Designing an antibody against ribosome hibernation promoting factor

An aspartate in a loop, with arginines close by, marks this site on ribosome hibernation promoting factor from Planctomycetota. The binder is an antibody Fv. All structures and binding changes here are computed by a model rather than measured.

Target sequence: MQISVIGRHVDITDEIRSYAQEKGAKLPRFYDRVSSIEFVLDHESDHLTAEVIVKADRTHEFVARETGSDPAALIDVIVEKMERQLKKHKEKSRNHRHGGAKDVTGEP

Starting antibody: VH: EVQLQESGPSLVKPSQTLSLTCSVTGDSITSDSWNWIRKFPGNKLEYMGYIWSSGFTLYNPSLKSRISITRDTSKNQYYLQLNSVTTEDTATYYCARTYDGDYMDYWGQGTTLTVSS VL: DVLMTQTPLSLPVSLGDQASISCRSSQSVSDFDGDNYLEWYLQKPGQSPKLLIYKGSNRFSGVPDRFSGSGSGTDFTLKISRVEAEDLGVYYCFQLMVLPPTFGAGTKLELK

The two are predicted to dock like this:
């Protein structure tokens, strides 16, 4: 199992676990140096908090969080937020690593 | 500069396990991403799966119970294992590098495998 | 799985003709920024596939400018402005936005 799904104060159904794993599996597409992906769902009082934690490059950790009432909708939102963070990080990392190899003034 | 070379048997019997090796020079197997693709008779291509620089793997669901992709960093090689093969697994098998998570820029020459009694 | 429909499946041409190949996906292959995760490959007889176009419209290094890619979302086109003999072979579109990544069935570009 490559993607962990943890419930705190809530039981994770097989359906929700599979959904999180399916949606999370595309995250490395946005940055291929991802090393771990973890979803945490936590039920507090009258709301649900969903969190996805992604570790990359041995030294970077990314977190996306959202609150609401529908676990599947929350998973969609936090995965989209994480995709944006990873893509942005890749663009920043590419620029430093390549030293402008993909600069706007010339073709590759 | 980067070169990939597939190696393995050309003939395997039904129900056996296919094992292929991709040997990589000019890049480290611990950087970039490393794919397996196959082409069936009739020219249909199928994406089989990959192994990321981190060792994270992803498999085509149609193969998930049968496929394994592994690597040996000391030999700079990665491997395809396909269990319980049938004649439908007859294909040319390619290994390919995904550059920086973007596209498959270097491919091996391909190795043809026939599954036959 | 995302179905990639290429048309035509066979495209007979004369050298010097313009050629146009269509690829339609059953789901969008664009991301939230509008980047298209769509590639074009050419496989010549006896060779492995070679990348021509990535992200829908970007020519890979060394690919002649007679090749151009266009489109977005679910509809993509590869054009060859003047077909040369070295352009003959099978062209594949490939999406890598939705897992598993999937190829089109191919378009064979061949002489009349």
């Amino acid at each position: 199992m490559q993607i962990s799904v943890i419930g705190r104060h809530v039981d994770i159904t097989d359906e929700i676990r599979s959904y999180a794993q399916e949606k999370g599996a595309k995250l490395p597409r946005f940055y291929d140096r991802v090393s771990s992906i973890e979803f945490v769902l936590d039920h507090e009082s009258d709301h649900l908090t969903a969190e996805v934690i992604v570790k990359a490059d041995r030294t970077h950790e990314f977190v996306a969080r959202e609150t609401g009432s529908d676990p599947a909708a929350l998973i969609d939102v936090i995965v989209e937020k994480m995709e944006r963070q990873l893509k942005k990080h890749k663009e920043k990392s590419r620029n430093h690593r390549h030293g402008g190899a993909k600069d706007v003034t010339g073709e590759p | 500069e980067v070169q990939l070379q597939e190696s393995g048997p050309s003939l395997v019997k039904p129900s056996q396990t296919l094992s292929l090796t991709c040997s990589v020079t000019g890049d480290s197997i611990t950087s970039d991403s490393w794919n397996w693709i196959r082409k069936f008779p009739g020219n249909k291509l199928e994406y089989m799966g990959y192994i990321w620089s981190s060792g994270f793997t992803l498999y085509n669901p149609s193969l998930k119970s049968r496929i394994s992709i592994t690597r040996d960093t000391s030999k700079n090689q990665y491997y395809l294992q396909l269990n319980s093969v049938t004649t439908e697994d007859t294909a040319t098998y390619y290994c390919a590098r995904t550059y920086d998570g973007d596209y498959m820029d270097y491919w091996g020459q391909g190795t043809t495998l026939t599954v036959s009694s | 799985d995302v179905l990639m429909t290429q048309t035509p499946l066979s495209l007979p041409v004369s050298l010097g003709d313009q050629a146009s190949i269509s690829c339609r996906s059953s789901q969008s292959v664009s991301d939230f920024d509008g980047d298209n995760y769509l590639e074009w490959y050419l496989q010549k007889p006896g060779q492995s596939p070679k990348l021509l176009i990535y992200k829908g419209s970007n020519r890979f290094s060394g690919v002649p400018d007679r090749f151009s890619g266009s489109g977005s979302g679910t509809d993509f086109t590869l054009k060859i402005s003047r077909v040369e003999a070295e352009d003959l072979g099978v062209y594949y579109c490939f999406q890598l936005m939705v897992l598993p990544p999937t190829f089109g069935a191919g378009t064979k570009l061949e002489l009349k």

HC and LC mark the antibody's heavy and light chains, and residues without a chain label belong to the target. Numbering runs sequentially along each chain. The parent sequence is the best design so far.

1. What happens with HC W52Y+G101D and LC L99G? HC W52 rests against P28, R29 and D32, HC G101 grazes R29, D32 and K90, and LC L99 covers A25 and K26. The design ranks far worse. The model cannot place it reliably, so no contacts explain the loss.

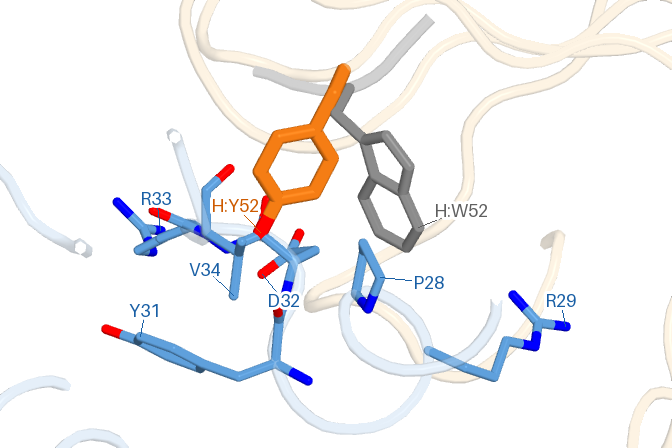
HC W52Y is overlaid on the parent's pose near P28, R29 and D32, with the old side chain gray, the new one orange and target residues blue. Here and below, any dashes link polar atoms that lie close in one sampled model; the text goes by what most predictions agree on, which may be fewer bonds.

2. How does HC T57Y+D102H fare, given that HC T57 brushes Q2 and HC D102 forms salt bridges with K90 and R94? The predicted loss is large, and the binding geometry is uncertain. Removing a negative charge beside basic residues is a plausible cause, though the tyrosine may contribute.

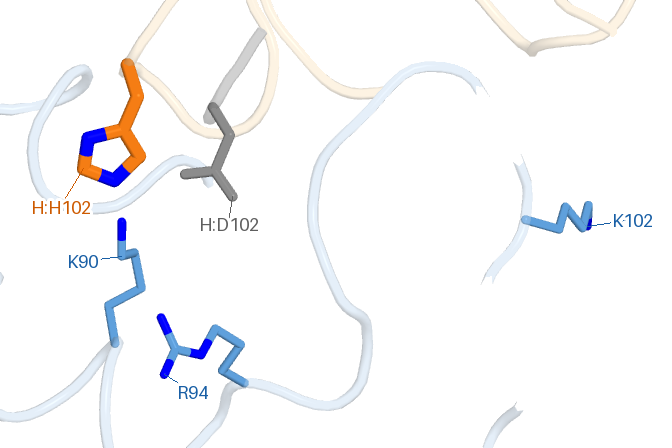
HC D102H is shown with K90, R94 and K102.

3. What about HC S33V+D100Q+D102E? HC S33 grazes D32. HC D100 pairs with R94 and R97 but lies near the like-charged D32, while HC D102 pairs with K90 and R94. The combination is predicted to destabilize the complex greatly, leaving no dependable structure. Neutralizing one acid and lengthening the other may disrupt these pairings.

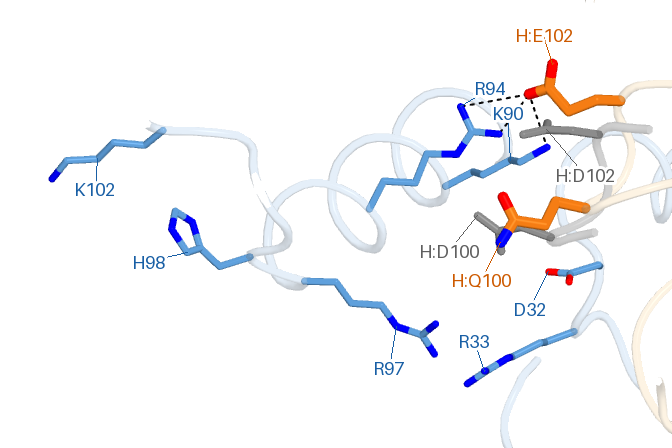
HC D100Q+D102E appears with D32, K90, R94 and R97.

4. Does HC T57Y+Y99T+G101E change anything? The old residues make only glancing contact: HC T57 with Q2, HC Y99 with H98 and K102, and HC G101 with R29, D32 and K90. Binding is predicted to be much weaker. Without a trustworthy pose, the cause stays open.

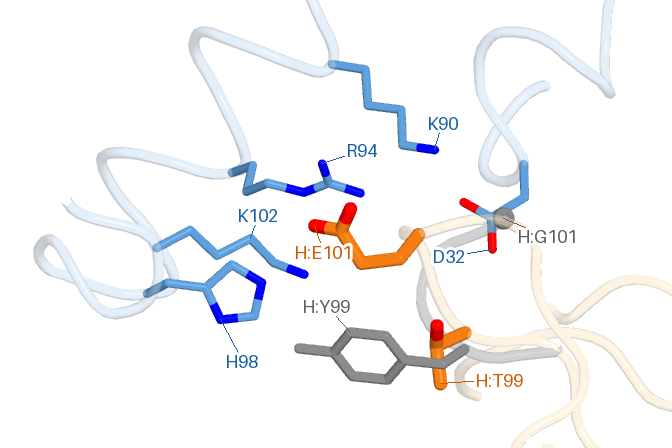
HC Y99T+G101E is overlaid on the parent's pose near D32, K90 and H98.

5. What does HC W52Y+G101D do alone, replacing the tryptophan against P28, R29 and D32 and the glycine near D32? It ranks far worse and cannot be placed confidently, so the first design's loss does not require LC L99G. The new aspartate might repel D32, but neither mutation is isolated.

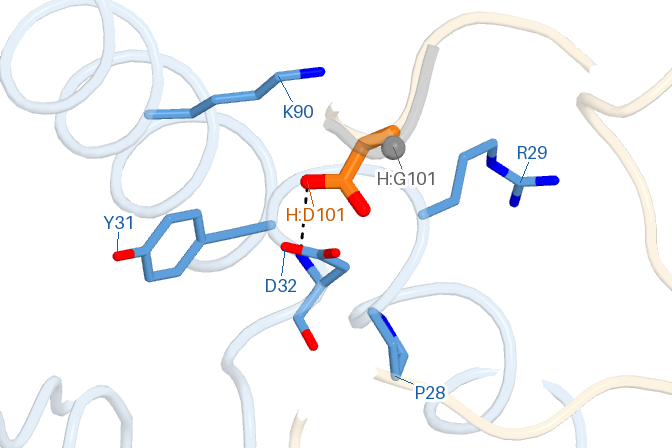
HC G101D is shown with R29, D32 and K90.

6. What follows from HC W52N and LC L96V, which shrink the ring against P28, R29 and D32 and a residue whose backbone hydrogen-bonds to R29? The result is a predicted gain, and this becomes the parent sequence. HC N52 hydrogen-bonds to the backbone of D32 and V34, and nearby HC serines gain bonds to R33. LC V96 keeps its backbone bond, while LC L99 leaves A25 and K26. A small amide probably suits the loop's exposed backbone better than a bulky ring.

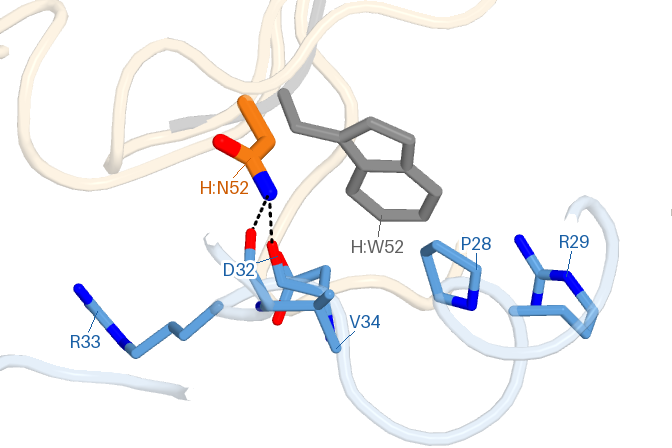
HC W52N is shown with P28, R29, D32 and V34.

7. How do HC S53T and LC V96I compare, enlarging residues that hydrogen-bond to R33 and R29, respectively? The ranking is about level, and the parent sequence stays. HC T53 bonds to the D32 backbone instead, and LC I96 leans on R29. Contacts gained at Q2 and I3 may offset those lost at R33 and F30.

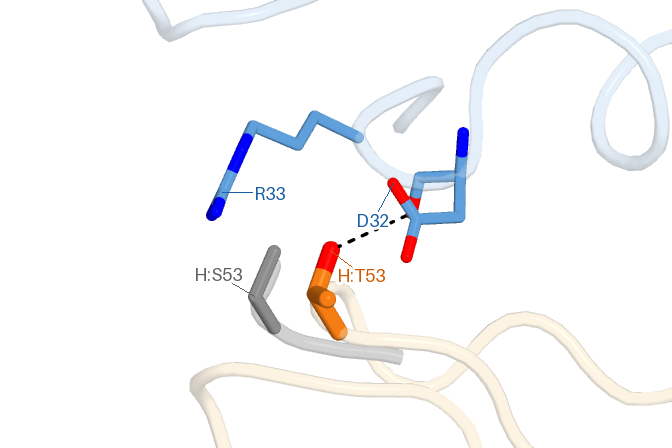
HC S53T appears beside D32 and R33.

8. What comes of HC D32N+F56M with LC V96Q? HC D32 has no lasting target contact, HC F56 lies against P28, V34, S35 and S36, and the LC V96 backbone bonds to R29. These mutations are predicted to stabilize the complex and are carried forward. HC M56 reaches M1, V34 and I37, and LC L99 regains A25 and K26, while HC N32 and LC Q96 only skim the target. Flexible methionine may fit this surface better, though its share is not isolated.

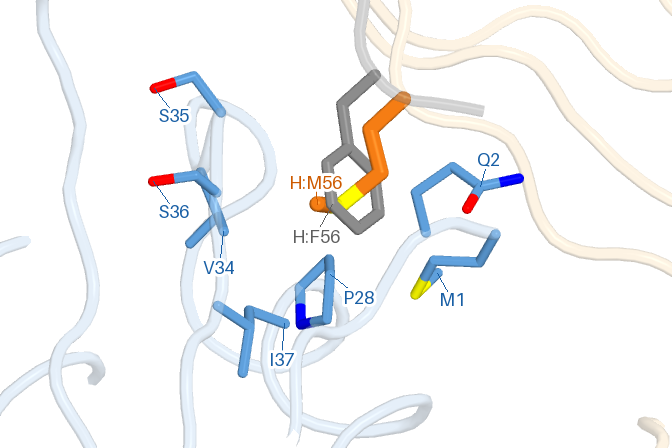
HC F56M is shown with M1, P28, V34 and I37.

9. Where does HC S54G+T98I+G101T lead? HC S54 bonds to the R33 backbone, HC T98 lacks a steady contact, and the HC G101 backbone bonds to R29 and D32. Predicted binding is essentially unchanged, so the parent sequence stands. HC T101 nestles against R29, Y31 and D32 and bonds to K90, while HC G54 bonds to the D32 backbone. The exchanges appear to balance.

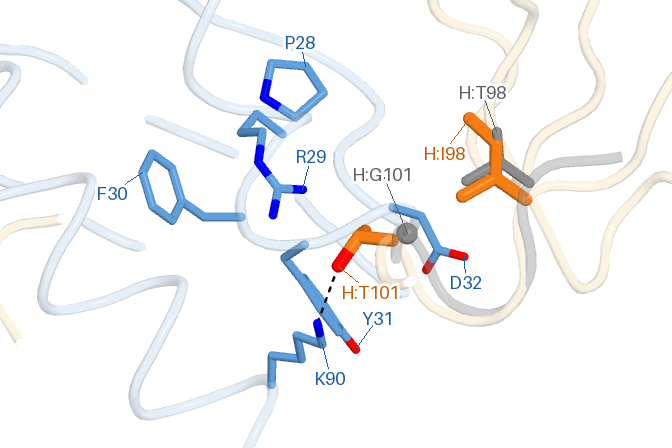
HC T98I+G101T appears with R29, Y31, D32 and K90.

10. What is the effect of HC N52Y+M56Y and LC Q96N? HC N52 bonds to D32 and V34, HC M56 contacts M1, V34 and I37, and LC Q96 grazes R29. A large predicted loss follows. Both tyrosines settle against P28, and LC N96 bonds to R29. Losing the HC N52 hydrogen bonds and the methionine's packing on V34 and I37 probably outweighs these contacts.

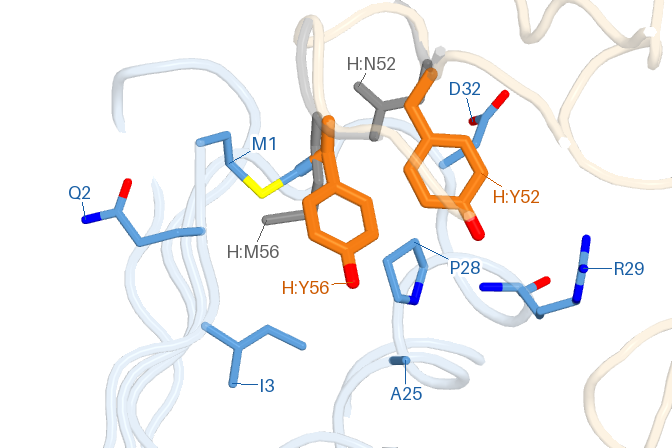
HC N52Y+M56Y is shown with M1, P28 and D32.

11. How does the complex respond to HC Y99H+G101K and LC D33W? The old residues, in order, brush H98, bond through the backbone to R29 and D32, and form a salt bridge with K87. This design is predicted to bind far more weakly and has no reliable pose. Adding a lysine while removing an acid may suit this basic surface poorly.

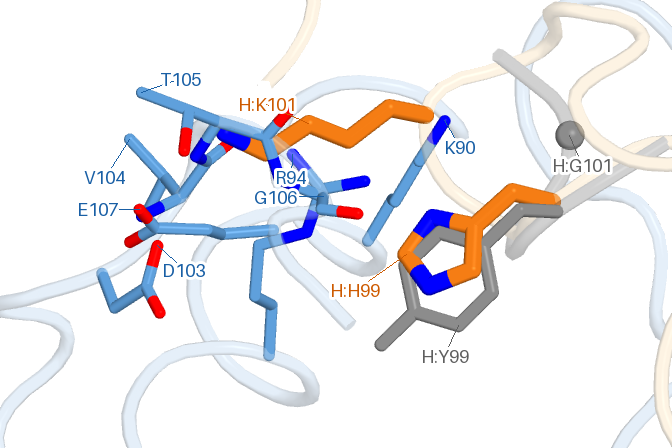
HC Y99H+G101K is overlaid on the parent's pose, with K90, R94 and E107 drawn.

12. And HC Y99N with LC D35N+Y37H? HC Y99 skims H98, LC D35 pairs with K87, and LC Y37 presses against R29. The design ranks much worse. That salt bridge and packing disappear, HC N99 has no stable contact, and LC D31 and LC F32 lose F30. A loosened light-chain grip is the likely reason.

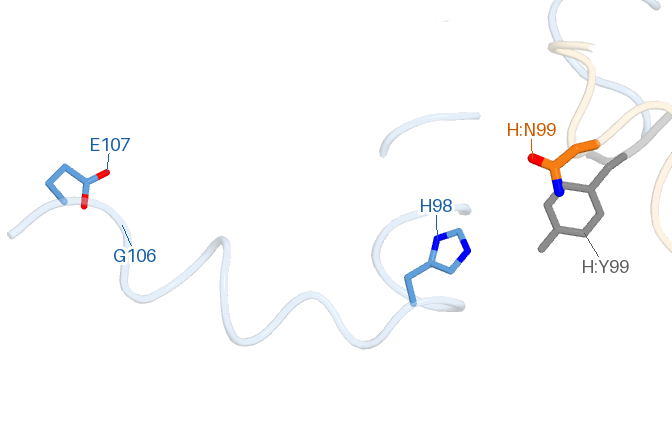
HC Y99N appears with H98, G106 and E107.

13. What does HC S33T+S53A+S54G bring? HC S33 and HC S53 lightly touch D32, while HC S54 bonds to the R33 backbone and contacts S35. The design is predicted to bind more tightly and becomes the parent sequence. HC A53 bonds backbone to backbone with D32 and rests on R33, whereas HC T33 and HC G54 make little contact. Smaller side chains may let the two loops fit more closely.

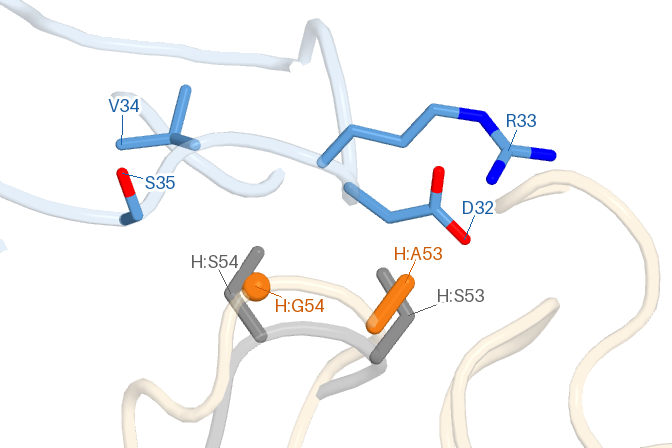
HC S53A+S54G is shown with D32, R33, V34 and S35.

14. How do HC N52A+G101T and LC Q96L fare? HC N52 bonds to the D32 and V34 backbone, HC G101 to R29 and D32, and LC Q96 now holds R29 by both backbone and side chain. The design ranks worse. HC A52 only rests on D32, LC L96 keeps just the backbone bond, and HC T101 again reaches Y31 and K90. The missing amide hydrogen bonds may account for the loss.

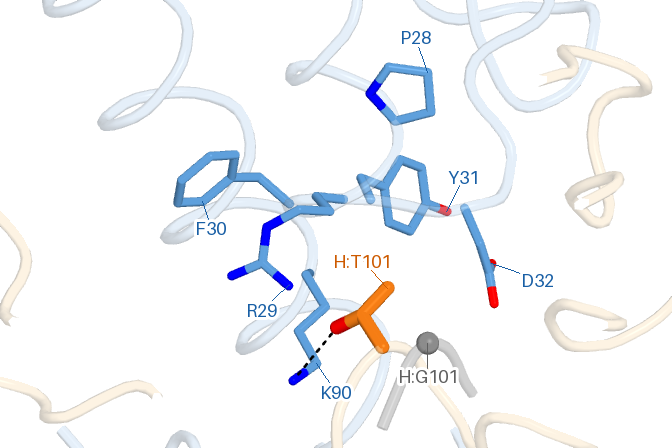
HC G101T appears with R29, Y31, D32 and K90.

15. What if the mutations are HC T98I+G101T and LC Q96L, altering the same partners of R29 and D32 plus a threonine with no steady contact? The ranking is about the same, and the parent sequence stays. HC I98 remains uninvolved, LC L96 keeps its backbone bond, and HC T101 bonds to R29 and K90. By inference, HC N52A is the main cost in the previous design.

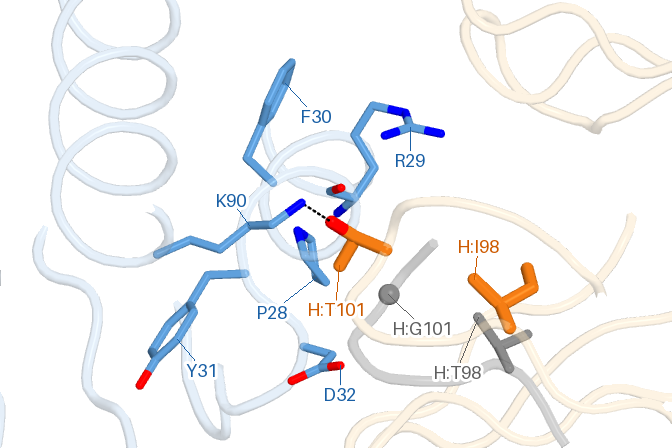
HC T98I+G101T is shown with R29, Y31, D32 and K90.

Design 13 is the best overall and ranks far better than the start, with a confidently predicted interface. It carries HC D32N+S33T+W52N+S53A+S54G+F56M and LC L96Q.

Final sequence: VH: EVQLQESGPSLVKPSQTLSLTCSVTGDSITSNTWNWIRKFPGNKLEYMGYINAGGMTLYNPSLKSRISITRDTSKNQYYLQLNSVTTEDTATYYCARTYDGDYMDYWGQGTTLTVSS VL: DVLMTQTPLSLPVSLGDQASISCRSSQSVSDFDGDNYLEWYLQKPGQSPKLLIYKGSNRFSGVPDRFSGSGSGTDFTLKISRVEAEDLGVYYCFQQMVLPPTFGAGTKLELK

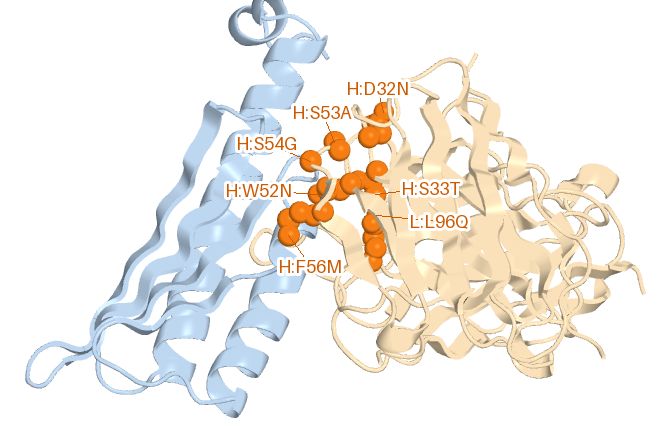
The final complex shows the target in pale blue and the antibody in pale orange, with side chains that differ from the start as orange spheres.

The predictions favor a binder that hydrogen-bonds to the target backbone from D32 to V34, with asparagine at HC 52 and small residues at HC 53 and HC 54. They also favor flexible, nonpolar methionine at HC 56 against M1, V34 and I37. These preferences all come from combined mutations.

The better designs keep aspartates at HC 100 and HC 102 facing K90, R94 and R97, and at LC 31, LC 33 and LC 35 around K87. Aromatic LC F32 covers F30, and LC Y37 meets R29. LC 96 accepts several side chains, and HC 101 accepts glycine or threonine. The predictions argue against combinations that put an aromatic ring at HC 52, add a charge at HC 101, or remove the acids facing the basic helix.